The target, an archaeal Spt4/RpoE2 zinc finger domain-containing protein: MIQKSGSYLACLECRRVFQKSQLKRQKKEANEQKLKCPYCGSTRFTNKFTNLILCLDPEKAQITEEIEPKIKKPGIYAFFLE

The starting antibody Fv: VH: QVQLQESGPGLVKPSETLSLTCTVSGGSITGLTHLWGWIRQPPGKGLEWIGSIDYSGNTNYNPSLKSRVTISVDTSKNQFSLKMNSMTAADTAVYYCARLGGIRRPSTGGFSDIRIYYWGQGTLVTVSS VL: QSALTQPPSVSGAPGQRVAISCTGSSANIGEENGVHWYQQLPRTAPKLLIYGNSVRFSGVPDRFSGSQSGTSASLVITGLQPEDEADYFCQSWDSSLNAVVFGTGTKVTVL

Predicted complex (target, then binder):
Amino acid sequence: MIQKSGSYLACLECRRVFQKSQLKRQKKEANEQKLKCPYCGSTRFTNKFTNLILCLDPEKAQITEEIEPKIKKPGIYAFFLE
Amino acid sequence: QVQLQESGPGLVKPSETLSLTCTVSGGSITGLTHLWGWIRQPPGKGLEWIGSIDYSGNTNYNPSLKSRVTISVDTSKNQFSLKMNSMTAADTAVYYCARLGGIRRPSTGGFSDIRIYYWGQGTLVTVSS
Amino acid sequence: QSALTQPPSVSGAPGQRVAISCTGSSANIGEENGVHWYQQLPRTAPKLLIYGNSVRFSGVPDRFSGSQSGTSASLVITGLQPEDEADYFCQSWDSSLNAVVFGTGTKVTVL
Repeated sequence: MIQKSGSYLACLECRRVFQKSQLKRQKKEANEQKLKCPYCGSTRFTNKFTNLILCLDPEKAQITEEIEPKIKKPGIYAFFLE
Repeated sequence: QVQLQESGPGLVKPSETLSLTCTVSGGSITGLTHLWGWIRQPPGKGLEWIGSIDYSGNTNYNPSLKSRVTISVDTSKNQFSLKMNSMTAADTAVYYCARLGGIRRPSTGGFSDIRIYYWGQGTLVTVSS
Repeated sequence: QSALTQPPSVSGAPGQRVAISCTGSSANIGEENGVHWYQQLPRTAPKLLIYGNSVRFSGVPDRFSGSQSGTSASLVITGLQPEDEADYFCQSWDSSLNAVVFGTGTKVTVL
């Protein structure tokens, strides 16, 4: 992950981090013109993000209250997006 | 979940200063991804952004209001506030406090692409002699 | 401040589709600046409906959808219901002003 920071994108709307290859594969399979966030459907992404958190159980984690929008699924999220 | 409540006087005399406070409950004002702001709406009219403040105290104000607006945070009380100088009848409006989000812009040191996730109930402020 | 342009009103019968346009400029609608939508029921505060052009906020029915193209955006309500009668505002960030800008507002009437 650290040595491939350019290989990942964060969704600008839900902050969830994805492998770029996964998003490209999904775009091709769906015959879409833009990458689409599989979590929230947004087409807005950034490769400039920091302060990653791993949310294992959003029902129990206090961190879900500190992030907009509220985290509802397990995953890796970025606190700061640029 | 998070709740925002405006408080302050409902009547302000012309030329005087409006002072409003927003009390945040159900969440901390110190969240690093949150911005705090004020929006107003004259009766029967549209919405106007007043400004915002982030966790580190950086402010961003509507350019048309900037000369008379101050937004501040009191983390010990989990509150933020608005002061607006030189009030006139044109400033009569419902004032809303809000929790905002945005995208960091390192080149400006601030936030952009601001959106408003939660609104307070609003408080009517009338400017009248 | 400059405002985003919306039609003053639109109307539809229950079950119908209505669309609300939001027109801006390259400084405030585009790849750098998303469009966000708020619903304001009579005598209440606005609430977030759609953000980032197309993402529904928590609890918003899927009959509400949003899109953006060029310097314009659209909010669509399908299956129009009586409780959808409200004012709707679009909002974006204006990069030239470094300011939040709101649309002029659209009253939706359910016939």

Binder residues carry H: (heavy) or L: (light), target residues have no prefix, and numbering is sequential along each chain. The site combines an acidic loop around E66 and E68, a hydrophobic strand from F79 to L81 followed by E82, and a mixed-charge patch at E13 and R44. All structures and binding outcomes are computational estimates, and none has been measured. Each candidate is built from, and compared with, the best design so far, the incumbent.

## Candidate 1

H:L32->I alters a contact with F80, while H:Y117->R and H:Y118->W replace tyrosines beside E68. The set is predicted to be tolerated, without displacing the incumbent. H:I32 moves to F79 and H:R117 forms a salt bridge with E68, perhaps offset by L:Y51 leaving P69.

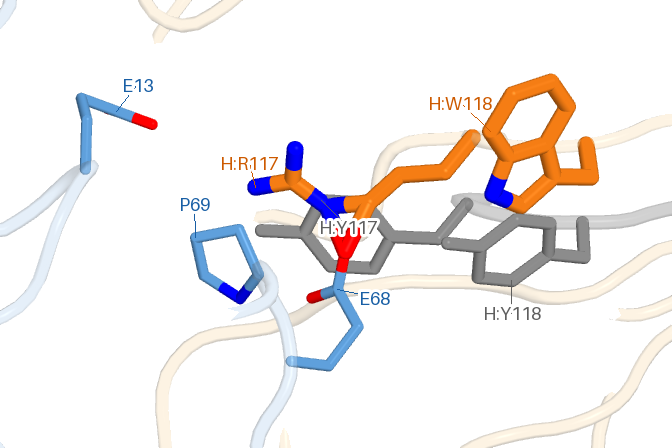
H:Y117->R and H:Y118->W near E68 and P69, with old side chains gray, new ones orange and target residues blue. Each close-up shows one of several predicted models, with close polar atoms joined by dashes; some don't hold up in repeat predictions, and the text doesn't count them.

## Candidate 2

H:I103->M changes a residue lying against L12, L81 and E82, H:D113->W removes a salt bridge to R44, and L:G34->M enlarges a glycine near R44. Predicted affinity falls sharply. No reliable pose emerges; lost charge pairing and crowding around R44 are plausible causes.

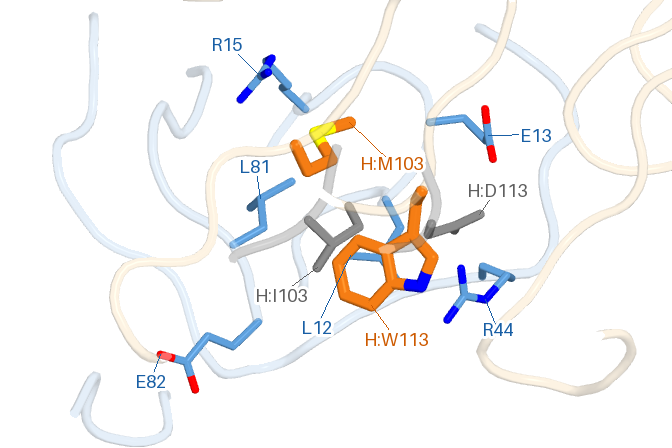
H:I103->M and H:D113->W near L12, R44 and L81.

## Candidate 3

H:R105->N, H:Y118->G and L:G52->Y replace residues that graze E82, E68 and the E13/R44 patch, respectively. This candidate ranks far lower. Its placement is uncertain, but tyrosine may not fit where glycine sat.

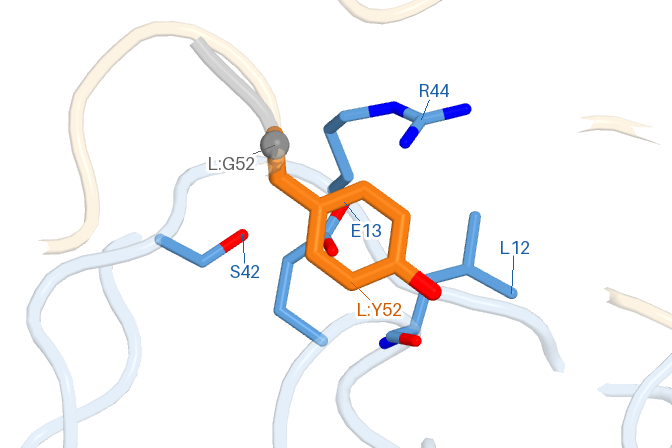
L:G52->Y beside E13, S42 and R44.

## Candidate 4

H:R105->P and H:P106->I shift a proline beside E82, and H:Y117->D replaces a ring resting on E68. The combination is predicted to be severely damaging. The complex is poorly defined, possibly because the loop bends differently or aspartate repels E68.

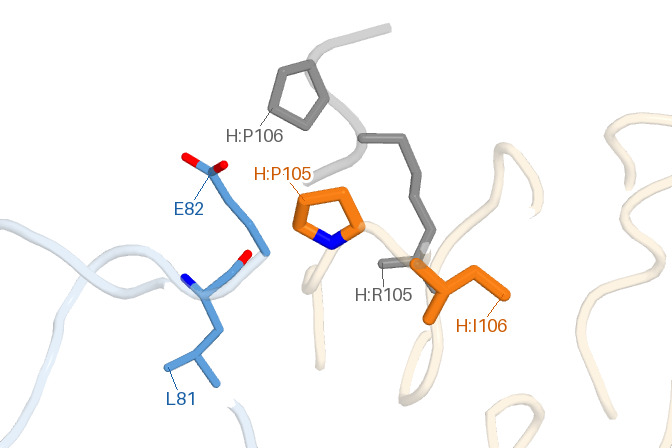
H:R105->P and H:P106->I beside L81 and E82.

## Candidate 5

H:L32->R, H:P106->L and H:Y117->R alter contacts with F80, E82 and E68, respectively. Predicted affinity rises, and all three mutations are carried forward.

H:L106 nestles against I2, F49, T50, F80 and E82, and its backbone hydrogen-bonds to L81 and E82; neighbouring H:S107 also bonds to E82. Unlike proline, leucine has a backbone NH, which may help the loop pair with the target strand. However, H:R32 also gains a backbone bond to E66, and H:R117 takes over the E68 salt bridge from H:R99, so the credit cannot be assigned.

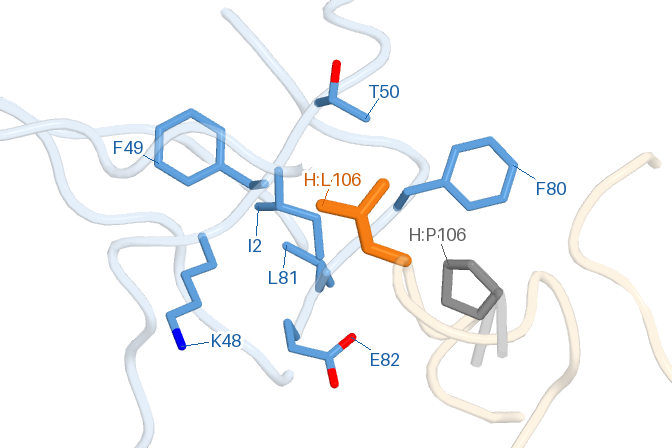
H:P106->L among T50, F80, L81 and E82.

## Candidate 6

H:G102->N and H:G109->E replace glycines that skim R15/E68 and F80, while H:S107->E changes a hydrogen-bond partner of E82. The design ranks much lower. It has no dependable pose, perhaps reflecting repulsion from E82 or lost glycine flexibility.

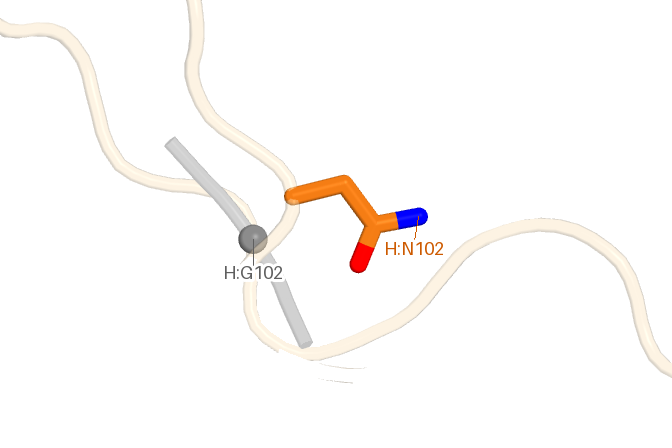
The H:G102->N mutation in close-up.

## Candidate 7

H:D113->G removes the salt bridge to R44, while H:L100->Y and L:E31->S alter marginal contacts with E68 and R44. Predicted affinity falls. H:Y100 adds little, neither small residue holds the target, and H:R104 loses F80 and L81, suggesting a disturbance beyond the missing bridge.

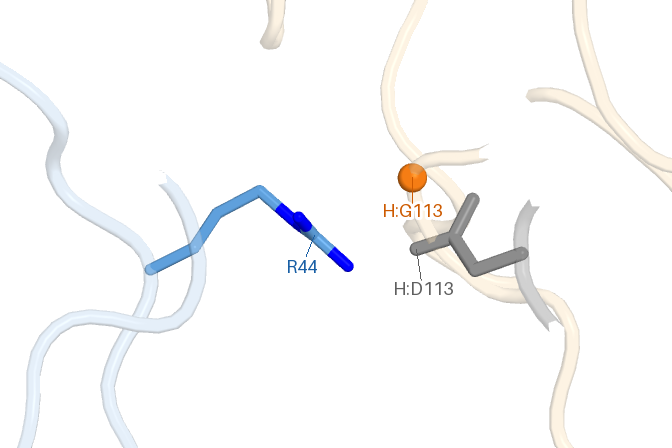
H:D113->G opposite R44.

## Candidate 8

H:R32->I changes a residue touching E66 and F79, H:L106->P restores proline beside the strand, and L:G34->A adds a methyl near R44. The ranking is essentially unchanged, and the incumbent stays. H:P106 keeps only E82, but L:A34 meets R44 and H:R99 regains its salt bridge. These gains may compensate, or leucine may matter less than its contacts suggest.

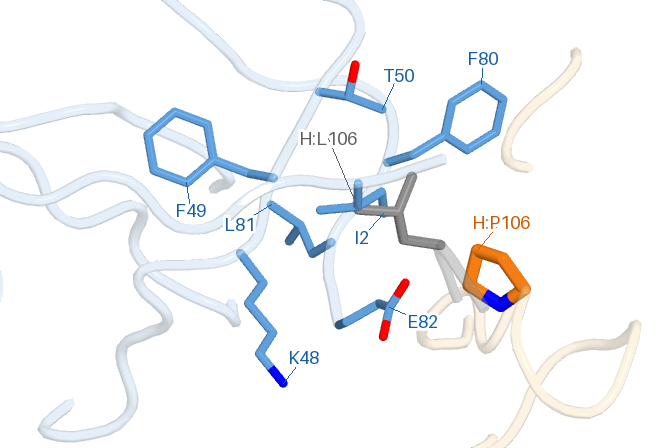
H:L106->P among T50, F80, L81 and E82.

## Candidate 9

H:T33->W replaces a threonine that touches R15 and F79 and hydrogen-bonds to the E66 and E68 backbones; H:H34->F replaces a histidine against E68. The pair is predicted to be advantageous and enters the incumbent.

H:W33 spreads across I67, F79 and F80, H:F34 lies against E66 and E68, and the H:R99 salt bridge returns. Burying hydrophobic surface beneath the broad indole is a likely benefit, although neither mutation is tested alone.

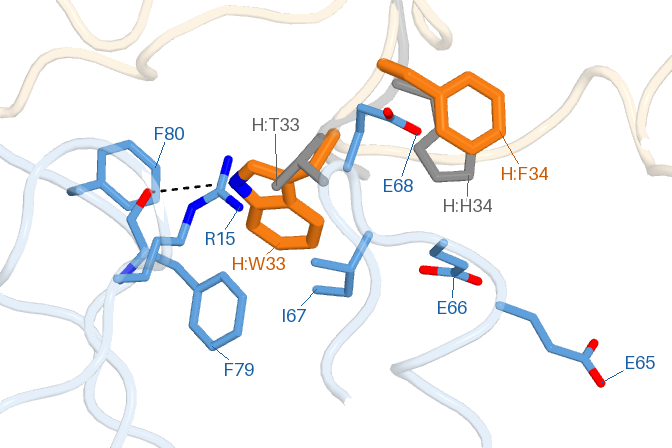
H:T33->W and H:H34->F near E66, I67, E68, F79 and F80.

## Candidate 10

H:D113->N neutralizes the partner of R44, and L:Y51->G removes a framework ring from E13. A steep fall in predicted affinity follows. No convincing complex is modelled, consistent with weakening two supports of one patch.

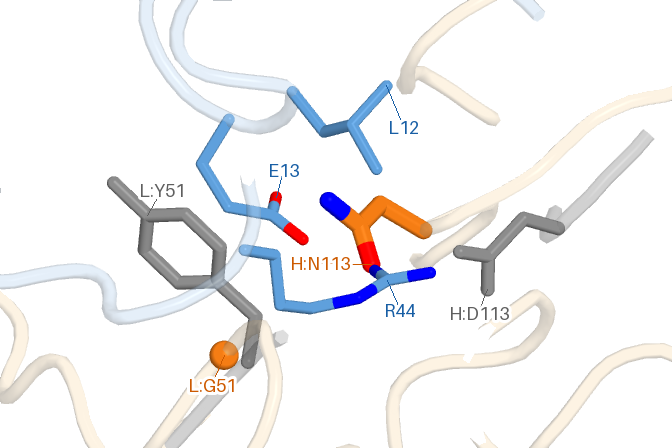
H:D113->N and L:Y51->G near E13 and R44.

## Candidate 11

H:R104->L and H:L106->P change residues that contact F80 and bond to the L81 backbone; H:R105->G removes a positive charge near R44. The candidate ranks lower. H:L104 preserves both interactions, whereas H:P106 loses its backbone bonds and H:W33 its bond to E66. Poorer backbone pairing may contribute, though proline is tolerated in candidate 8.

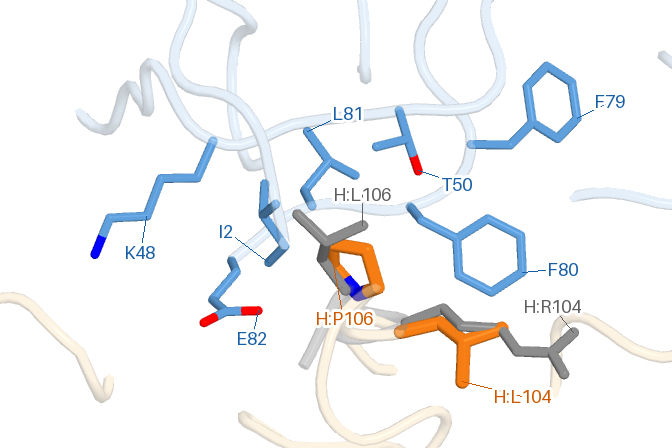
H:L106->P and H:R104->L along F80, L81 and E82.

## Candidate 12

H:R115->Q removes a salt bridge to E13, while L:G34->P and L:G52->S replace glycines bordering R44. Together they are predicted to be highly damaging. The pose is unresolved, and either lost charge or altered light-chain loop geometry could be responsible.

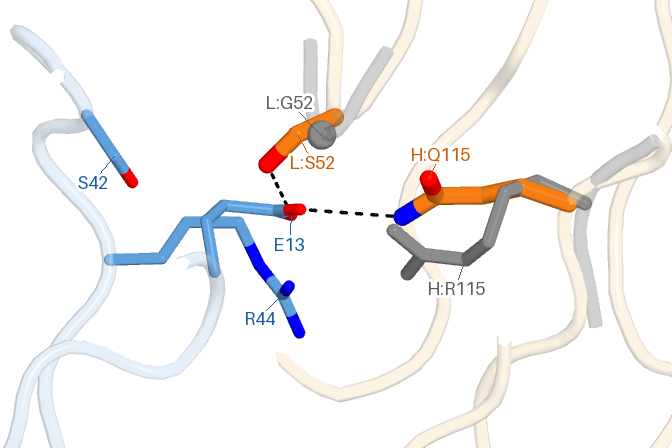
L:G52->S and H:R115->Q near E13, S42 and R44.

## Candidate 13

H:R99->Y and H:R117->Y replace two arginines salt-bridged to E68, and H:D54->Y changes a residue without stable target contact. This design ranks higher and becomes the incumbent.

H:Y99 and H:Y117 both rest on E68, and H:Y99 hydrogen-bonds to the E66 and E68 backbones. H:R32 gains a salt bridge with E65, while H:Y54 stays off the target. Packing and backbone recognition may serve E68 at least as well as salt bridges, which carry a desolvation cost.

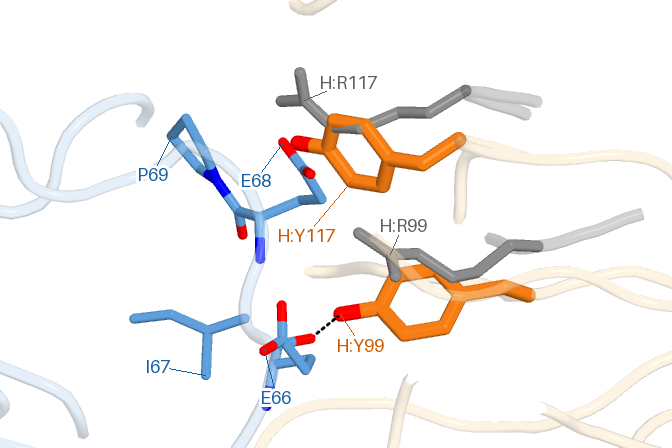
H:R99->Y and H:R117->Y beside E66 and E68.

## Candidate 14

H:G31->H and L:G52->D add side chains where glycines brush E65 and the E13/R44 patch. Predicted affinity falls markedly. With no trustworthy pose, crowding or repulsion between aspartate and E13 remains conjecture.

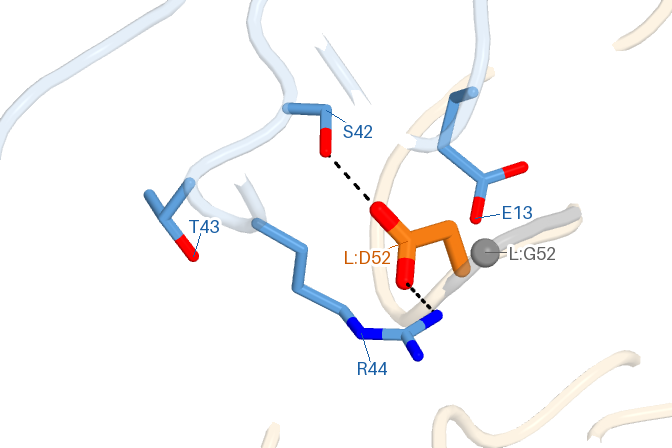
L:G52->D beside E13, S42 and R44.

## Candidate 15

H:R104->V alters a contact with F80 and L81, and H:R115->N removes the charge paired with E13. The result ranks far below the incumbent. The binder cannot be placed reliably; since position H:104 keeps its contacts as leucine, suspicion leans toward the lost charge or valine's branching.

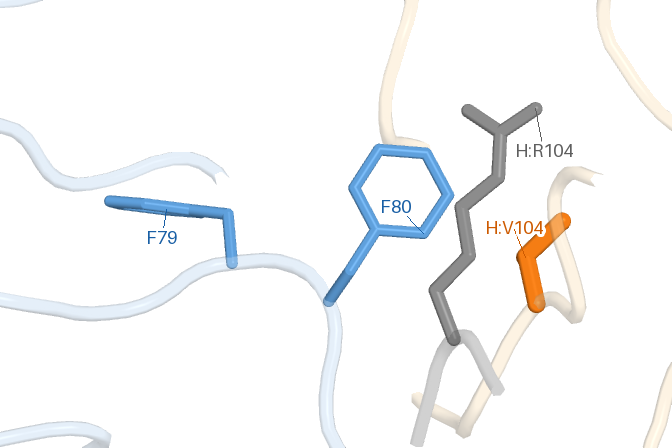
H:R104->V against F79 and F80.

## Candidate 16

H:R115->K changes the partner of E13, L:S54->Y enlarges a residue near G41 and S42, and L:F57->Y adds a hydroxyl to a ring on E68. The mutations are predicted to be strongly damaging. Yet H:K115 keeps the salt bridge and L:Y57 gains a hydrogen bond to E68. L:V55 leaves E13 and S42, and H:F34 leaves E65, but these contacts hardly explain so large a decline.

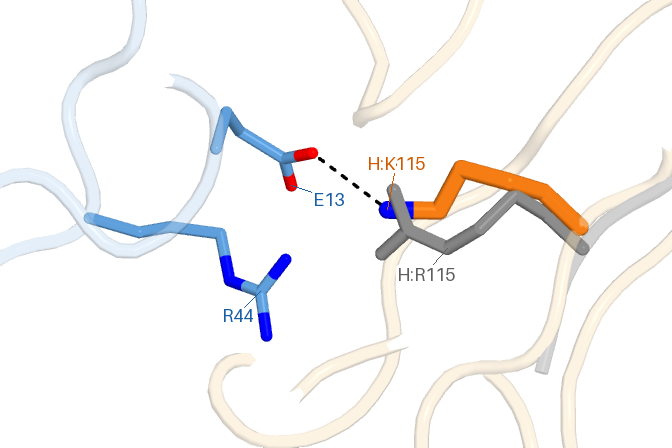
H:R115->K near E13 and R44.

## Candidate 17

H:Y117->F removes a hydroxyl from a ring against E68, and L:G34->E puts an acid near R44. Predicted affinity falls substantially. No clear pose results. Position H:117 accepts arginine in earlier designs, so limited room at L:34 seems the likelier cause.

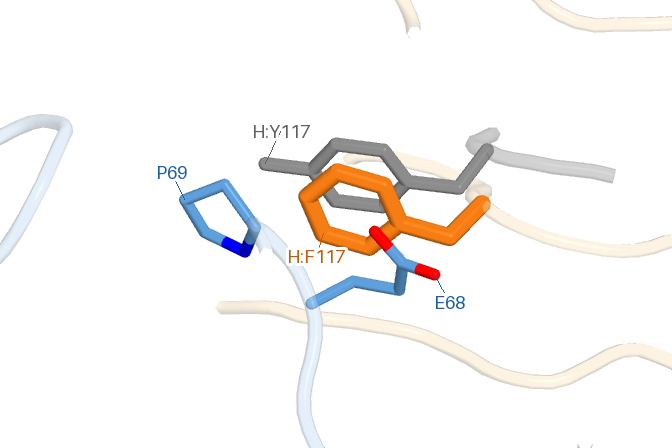
H:Y117->F beside E68 and P69.

## Candidate 18

H:F34->A trims a contact with E65, H:R115->Y removes the E13 salt bridge, and L:N53->S shortens a residue grazing R44. This variant ranks much lower. Its binding geometry is undetermined, with lost packing and charge pairing both possible causes.

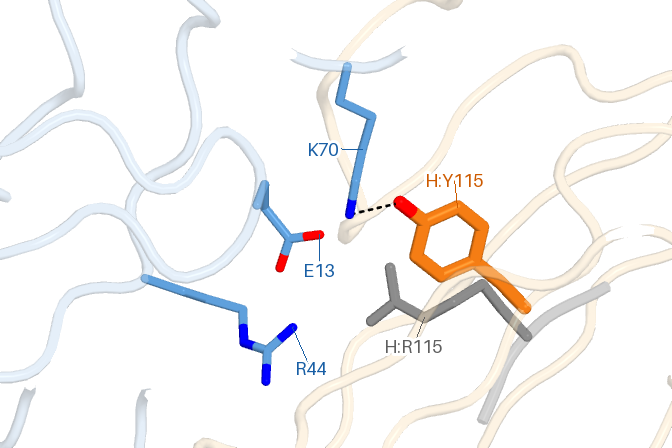
H:R115->Y near E13, R44 and K70.

## What the target favors

Candidate 13 is the overall best and ranks far above the start, with a confidently predicted interface. It carries H:L32->R, H:T33->W, H:H34->F, H:D54->Y, H:R99->Y and H:P106->L; H:Y117 is restored and the light chain is unchanged.

Its sequence: VH: QVQLQESGPGLVKPSETLSLTCTVSGGSITGRWFLWGWIRQPPGKGLEWIGSIYYSGNTNYNPSLKSRVTISVDTSKNQFSLKMNSMTAADTAVYYCAYLGGIRRLSTGGFSDIRIYYWGQGTLVTVSS VL: QSALTQPPSVSGAPGQRVAISCTGSSANIGEENGVHWYQQLPRTAPKLLIYGNSVRFSGVPDRFSGSQSGTSASLVITGLQPEDEADYFCQSWDSSLNAVVFGTGTKVTVL

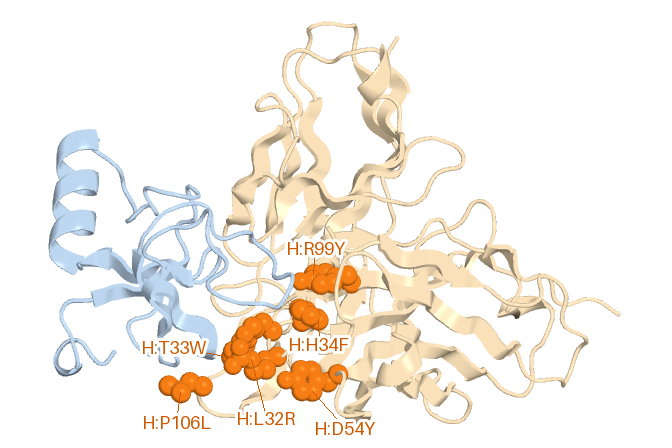
The final complex, with the target pale blue, the binder pale orange and side chains differing from the start as orange spheres.

The predictions favor hydrophobic cover over the F79 to L81 strand: a large aromatic at H:33, aliphatic residues at H:103 and H:106, and backbone bonds from H:104, H:106 and H:107 to L81 and E82. Along the acidic loop, they favor tyrosines at H:99 and H:117 around E68, with H:R32 and H:F34 at E65. At the mixed-charge patch, they favor keeping H:D113 opposite R44, and H:R115 and L:Y51 against E13.

Every candidate that replaces H:D113, H:R115 or L:G52 ranks lower, as does every one with more than alanine at L:34 or added acids in the third heavy-chain binding loop. These changes appear best avoided, although each is tested only alongside other mutations.